# A helical minibinder against a Microviridae nonstructural protein

The binder covers a strand, a short helix and a trailing loop near the C-terminal end of the target, a nonstructural protein from unclassified Microviridae. The starting design has 85 residues and meets this surface with its second and third helices.

Target sequence: MHRKRVTMIQKMFSIYDQKSGTFHVPFFKPTHGEAERDFRSAVNDPKSTLNQYPDDFDLYYLGEYDSNVGKFAPLDSPNHCLKAVQCVNPKPLQN

Starting design: SLEELEARVKSGEASVEEIEAKMAQLAAEEAYLVEELKKYLAKRKAQGGLSEEEAKEYAKILRESQMTSSKYNQLQEFLQELANQ

All structures here are computed, and each change in binding reflects how a prediction model scores the interface, not a measurement. Each step mutates the current lead, initially the starting design, and is compared with it.

## Step 1: glutamate 64 to tyrosine, glutamine 80 to asparagine

These two helix 3 mutations bring a predicted gain and are carried forward. Binder Gln80 only grazes target Tyr61, Leu75 and Asn79, whereas the shorter Asn80 hydrogen-bonds to Asn79. The backbone of binder Ser65 also gains a bond to target Gln86. Position 64 makes no steady contact before or after, but neither mutation is tested alone, so the credit cannot be assigned.

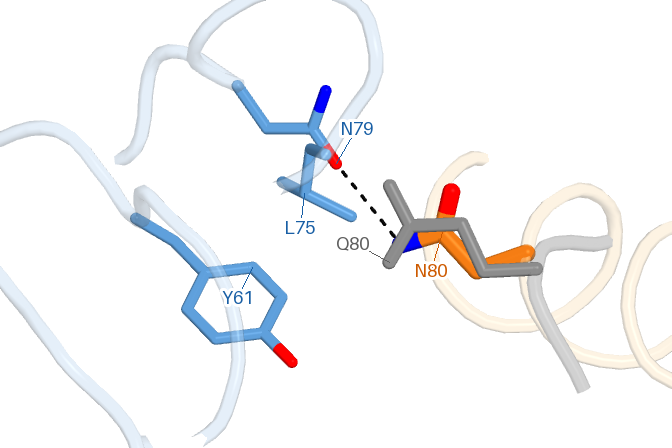
Glutamine 80 to asparagine near target Tyr61, Leu75 and Asn79, with the old side chain gray, the new one orange and target residues blue. In every panel, a dashed line is a polar contact in that particular model; the text goes by what most predictions agree on, which may be fewer bonds.

## Step 2: glutamate 30 to methionine, alanine 59 to valine

The pair leaves the ranking about level and is not kept. Both positions go from glancing contact to closer packing, binder Met30 (helix 2) against target Gln86 and binder Val59 (helix 3) against target Pro90. Binder Ser65 loses a hydrogen bond to Gln86, which may cancel any benefit.

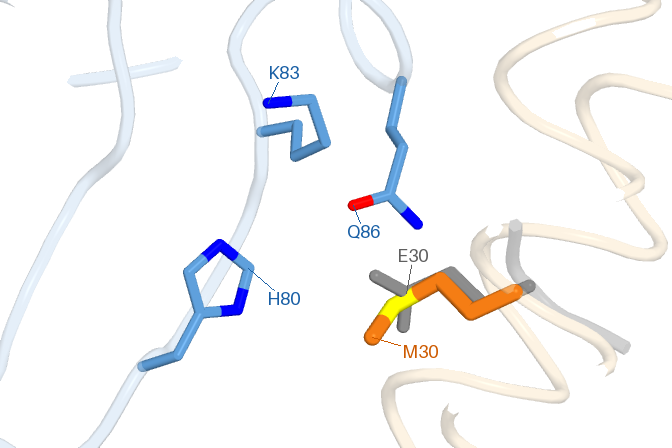
Glutamate 30 to methionine, with target His80, Lys83 and Gln86.

## Step 3: leucine 37 to alanine

This mutation ranks far worse and is dropped. Binder Leu37, in helix 2, rests against Val85 in the target's short helix. Alanine's methyl group hardly reaches that valine, so the loss probably comes from giving up hydrophobic contact.

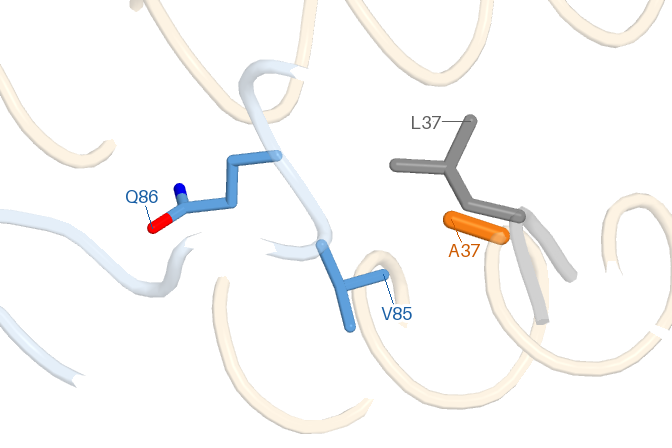
Leucine 37 to alanine, with target Val85 and Gln86.

## Step 4: leucine 37 to valine, glutamine 66 to leucine

There is no clear predicted change, and the current lead stays. Unlike alanine, binder Val37 maintains the packing with target Val85. In helix 3, Leu66 leans on target Gln86 in place of Gln66's hydrogen bond to its backbone. Binder Ser65 also loses a bond to Gln86, while binder Leu41 and Leu62 pick up target Val85 and Pro90, respectively. Added packing may offset the lost bonds.

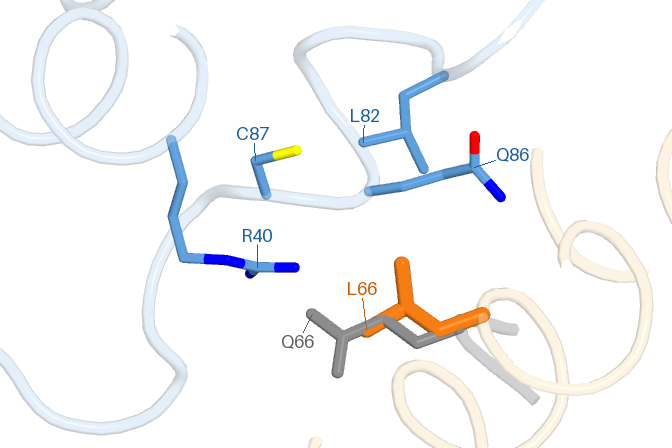
Glutamine 66 to leucine, with target Arg40, Leu82, Gln86 and Cys87.

## Step 5: arginine 44 to glutamine

The variant is superior by the score and becomes the current lead. Binder Arg44, in helix 2, merely brushes target Val88, Asn89 and Lys91. Gln44 lies against Lys91 and hydrogen-bonds to its backbone, and binder Leu50 gains backbone-to-backbone bonds with target Lys91 and Leu93. A shorter, neutral side chain beside the positive lysine plausibly lets the target's loop settle against the binder.

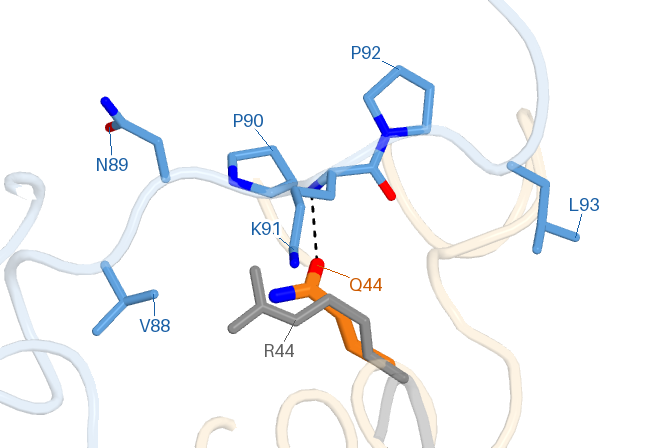
Arginine 44 to glutamine, with target residues Val88 through Leu93.

## Step 6: glutamate 77 to methionine

The score is essentially unchanged, so the mutation is set aside. Binder Glu77, in helix 3, skims target His32 and Tyr61. Methionine settles against His32, but binder Glu30 loses its packing with target Gln86, perhaps an even trade.

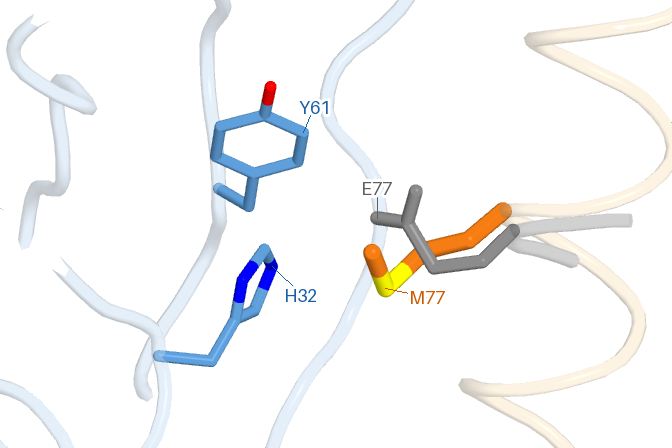
Glutamate 77 to methionine, with target His32 and Tyr61.

## Step 7: lysine 38 to valine

A predicted loss follows, and lysine is retained. Binder Lys38 extends from helix 2 to target Asp55 and Val85, offering a positive charge to the acid and a long hydrocarbon stem to the valine. Val38 only grazes Asp55 and probably lacks the reach. Binder Leu37 also loses its contact with Val85, and binder Glu77 moves near the like-charged target Glu64.

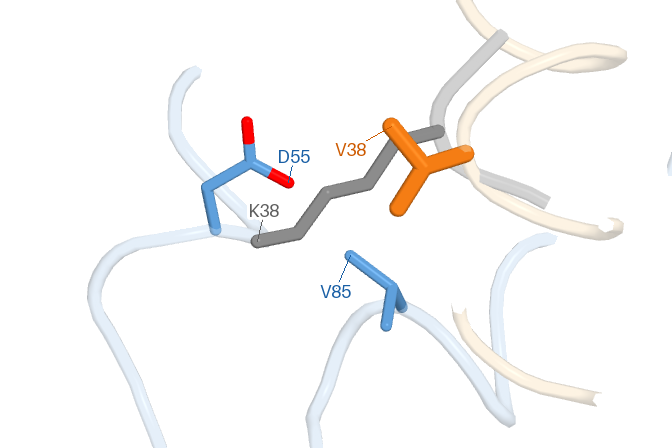
Lysine 38 to valine, with target Asp55 and Val85.

## Step 8: glutamate 30 to methionine, tyrosine 58 to arginine

The double mutant is far inferior by the score and is discarded. In the current lead, binder Glu30 touches target Gln86, while Tyr58 in helix 3 covers target Val88 and Pro90 and hydrogen-bonds to the Val88 backbone. The variant cannot be placed reliably. Met30 is tolerated in step 2, so replacing the ring with a flexible, charged chain is the likelier cause, though it is not isolated.

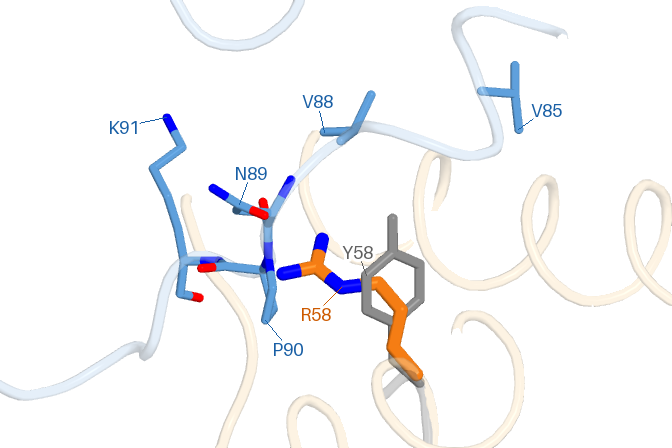
Tyrosine 58 to arginine, laid onto the earlier design's pose, with target Val85 and Val88 through Lys91.

## Step 9: glycine 49 to methionine

The predicted loss is large, and glycine stays. Gly49, in the binder loop between helices 2 and 3, lightly touches target Lys91, Pro92 and Leu93. Methionine gains contact with Leu93, as binder Glu77 does with target His32, but binder Leu50 loses its backbone bonds to Lys91 and Leu93. That pairing may depend on glycine's small size or backbone freedom.

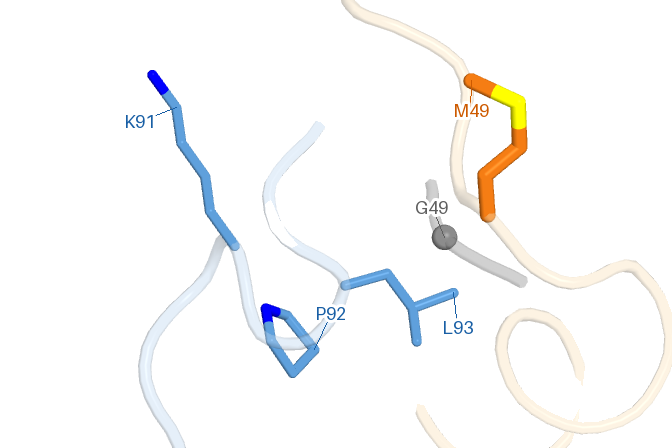
Glycine 49 to methionine, with target Lys91, Pro92 and Leu93.

## Step 10: glycine 48 to tyrosine

This variant ranks much worse and is not adopted. Binder Gly48, in the same loop, has only faint contact with target Pro92 and Leu93. With tyrosine, the modelled complex is too uncertain to interpret. The turn may require a backbone shape that glycine adopts most easily.

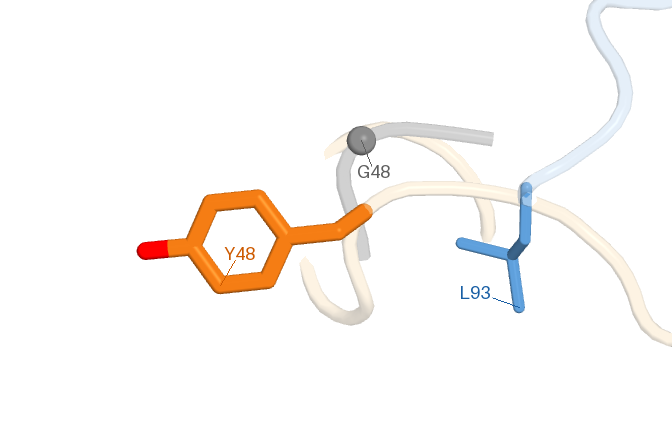
Glycine 48 to tyrosine, laid onto the earlier design's pose, with target Leu93.

## Step 11: leucine 37 to phenylalanine

Phenylalanine brings a steep predicted loss, so leucine remains. Binder Leu37 fits against target Val85 and Gln86, whereas the variant has no dependable placement. Taken with the alanine and valine results, this suggests room for a medium aliphatic group but not a rigid ring.

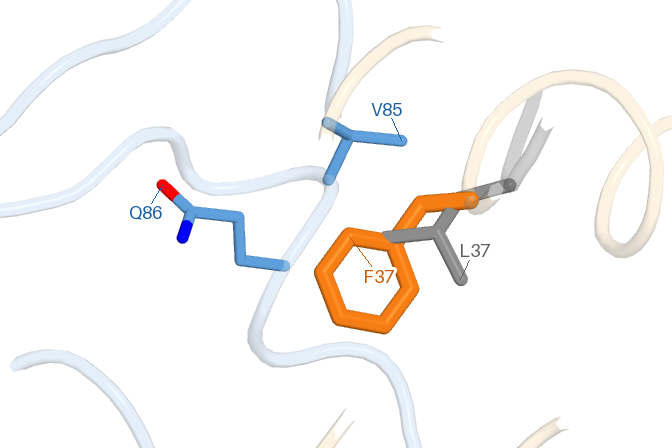
Leucine 37 to phenylalanine, with target Val85 and Gln86.

## Step 12: glutamate 30 to glutamine, glutamine 44 to histidine

Together these mutations rank far worse, and neither is kept. Beforehand, binder Glu30 lies against target Gln86 and binder Gln44 bonds to the backbone of target Lys91. Afterward, the binding arrangement is uncertain. Histidine may be unable to reproduce glutamine's bond, but the two effects cannot be separated.

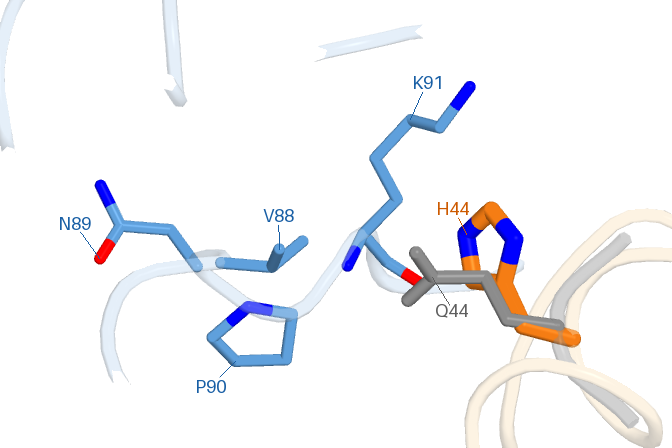
Glutamine 44 to histidine, laid onto the earlier design's pose, with target Val88 through Lys91.

## Step 13: glutamine 66 to asparagine

A predicted gain makes this variant the current lead. Binder Asn66 preserves glutamine's hydrogen bond to the backbone of target Gln86 and adds one to target Arg40. Binder Glu30 also switches from packing against Gln86 to hydrogen-bonding with it. The shorter amide seems well placed to bridge two parts of the target.

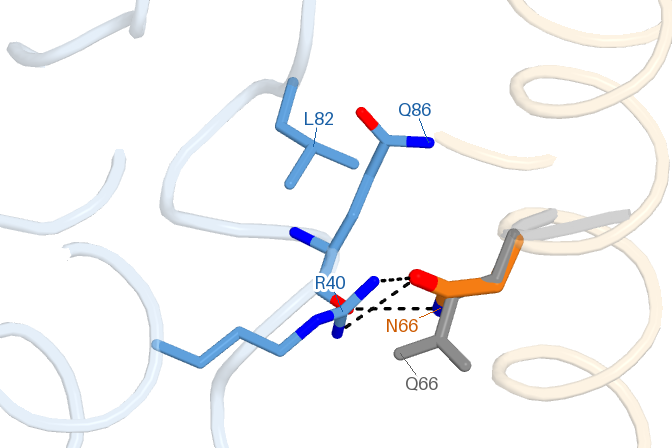
Glutamine 66 to asparagine, with target Arg40, Leu82 and Gln86.

## Step 14: leucine 41 to valine

The variant ranks about even with the current lead and is not taken up. In binder helix 2, leucine and valine both nestle against target Val85 and Val88, which likely explains the tolerance. A new bond from binder Gln44 to the backbone of target Asn89 brings no evident advantage.

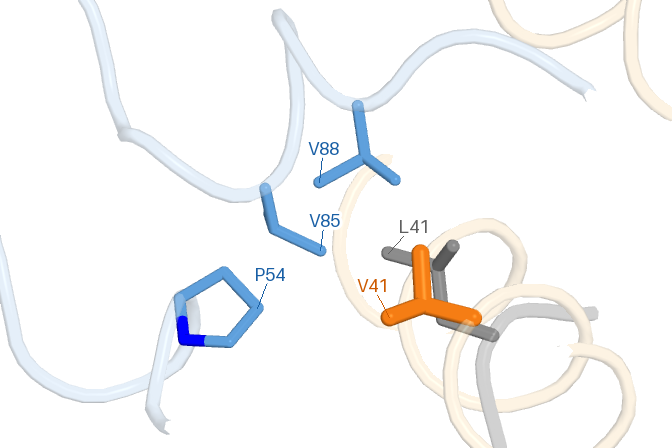
Leucine 41 to valine, with target Pro54, Val85 and Val88.

## Step 15: leucine 50 to phenylalanine

The score shows neither gain nor loss, and leucine is kept. Binder Phe50 preserves the loop's backbone bonds to target Lys91 and Leu93 and adds ring contact with Pro90, while binder Lys38 loses contact with target Val85. This position appears to work mainly through its backbone.

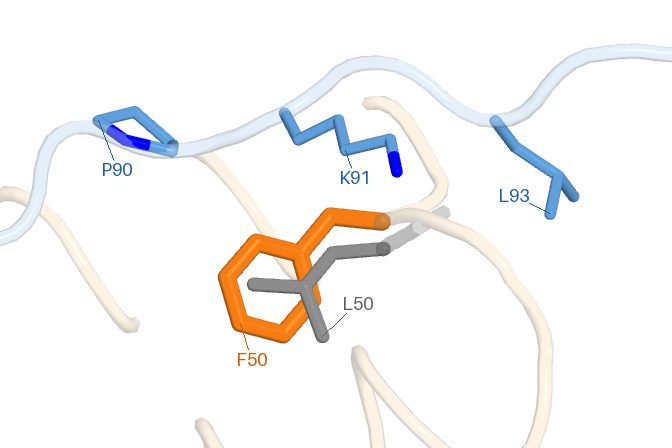
Leucine 50 to phenylalanine, with target Pro90, Lys91 and Leu93.

## Step 16: glutamate 30 to phenylalanine, glutamine 44 to phenylalanine

This pair is markedly inferior by the score and is dropped. Binder Glu30 and Gln44 hydrogen-bond to target Gln86 and the Lys91 backbone, respectively, and phenylalanine's side chain can make neither bond. No trustworthy complex emerges, and either mutation or both could be responsible.

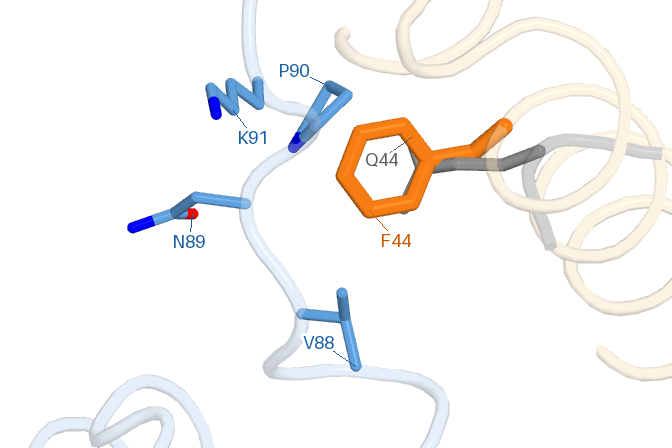
Glutamine 44 to phenylalanine, laid onto the earlier design's pose, with target Val88 through Lys91.

## Step 17: glycine 48 to phenylalanine

The result is a large predicted loss, so the current lead stands. Binder Gly48 skirts target Lys91, Pro92 and Leu93, and phenylalanine likewise only skirts Pro92, Leu93 and Gln94. Farther away, binder Asn80 loses its bond to target Asn79. These contacts do not readily explain so large a loss; as with tyrosine, the loop's shape may be disturbed.

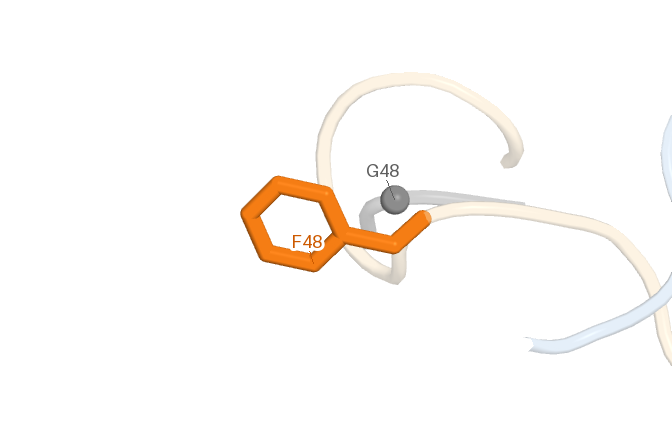
Glycine 48 to phenylalanine, with no target residue close enough to be drawn.

## Step 18: glutamate 77 to tyrosine

The ranking holds roughly steady, and glutamate stays. Binder Glu77 makes only slight contact with target Lys11, His32 and Tyr61, whereas tyrosine sits against His32 and hydrogen-bonds to it. As with methionine, closer contact with this histidine yields no net predicted benefit.

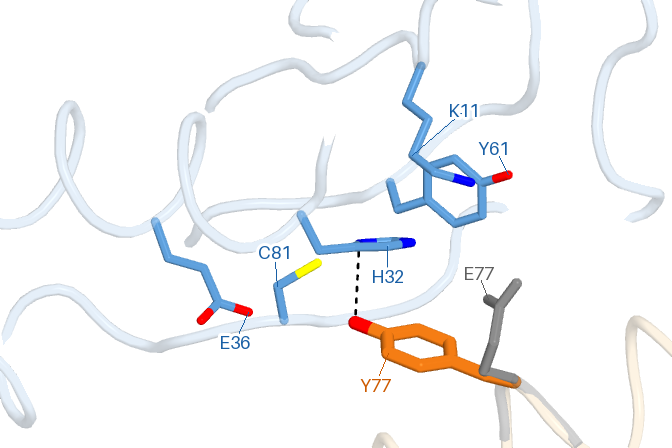
Glutamate 77 to tyrosine, with target Lys11, His32, Glu36, Tyr61 and Cys81.

## The resulting design

The best design is the one from step 13. It carries arginine 44 to glutamine, glutamate 64 to tyrosine, glutamine 66 to asparagine and glutamine 80 to asparagine. It ranks far better than the starting design, and its interface is predicted with confidence.

Final sequence: SLEELEARVKSGEASVEEIEAKMAQLAAEEAYLVEELKKYLAKQKAQGGLSEEEAKEYAKILRYSNMTSSKYNQLQEFLNELANQ

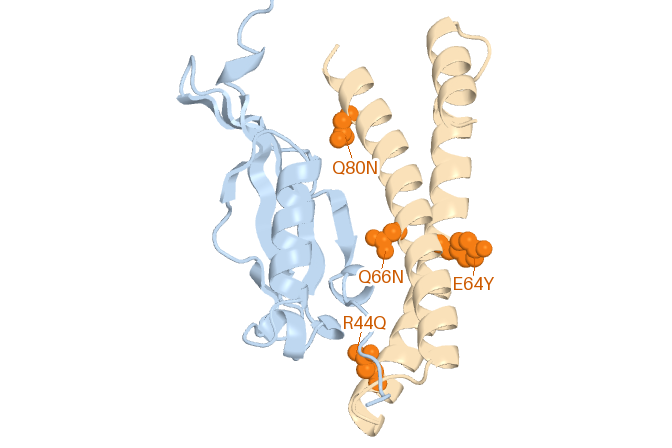
The whole final complex, with the target pale blue, the binder pale orange and side chains that differ from the start as orange spheres.

## What this target wants from a binder

The predictions favor medium aliphatic side chains at binder positions 37 and 41, over target Val85 and Val88. They also favor a long lysine at 38 reaching target Asp55, and keeping binder Tyr58 against the target's Val88 and Pro90.

Polar groups suit much of the remaining surface. Binder Glu30, Ser65, Asn66 and Ser69 hydrogen-bond to target Gln86, and Asn66 also reaches target Arg40. Binder Asn73 and Asn80 engage the target strand at Cys81 and Asn79. At the target's trailing loop, the predictions favor binder Gln44 and glycines at 48 and 49, which appear to support the backbone pairing of binder residue 50 with target Lys91 and Leu93.

The predictions argue against bulky replacements for those glycines, alanine or phenylalanine at binder position 37, and valine at 38. Arginine at 58 and rings at 44 also look risky, though each is tested only alongside a mutation at 30. Extra packing from binder positions 50 and 77 is tolerated but brings no predicted gain.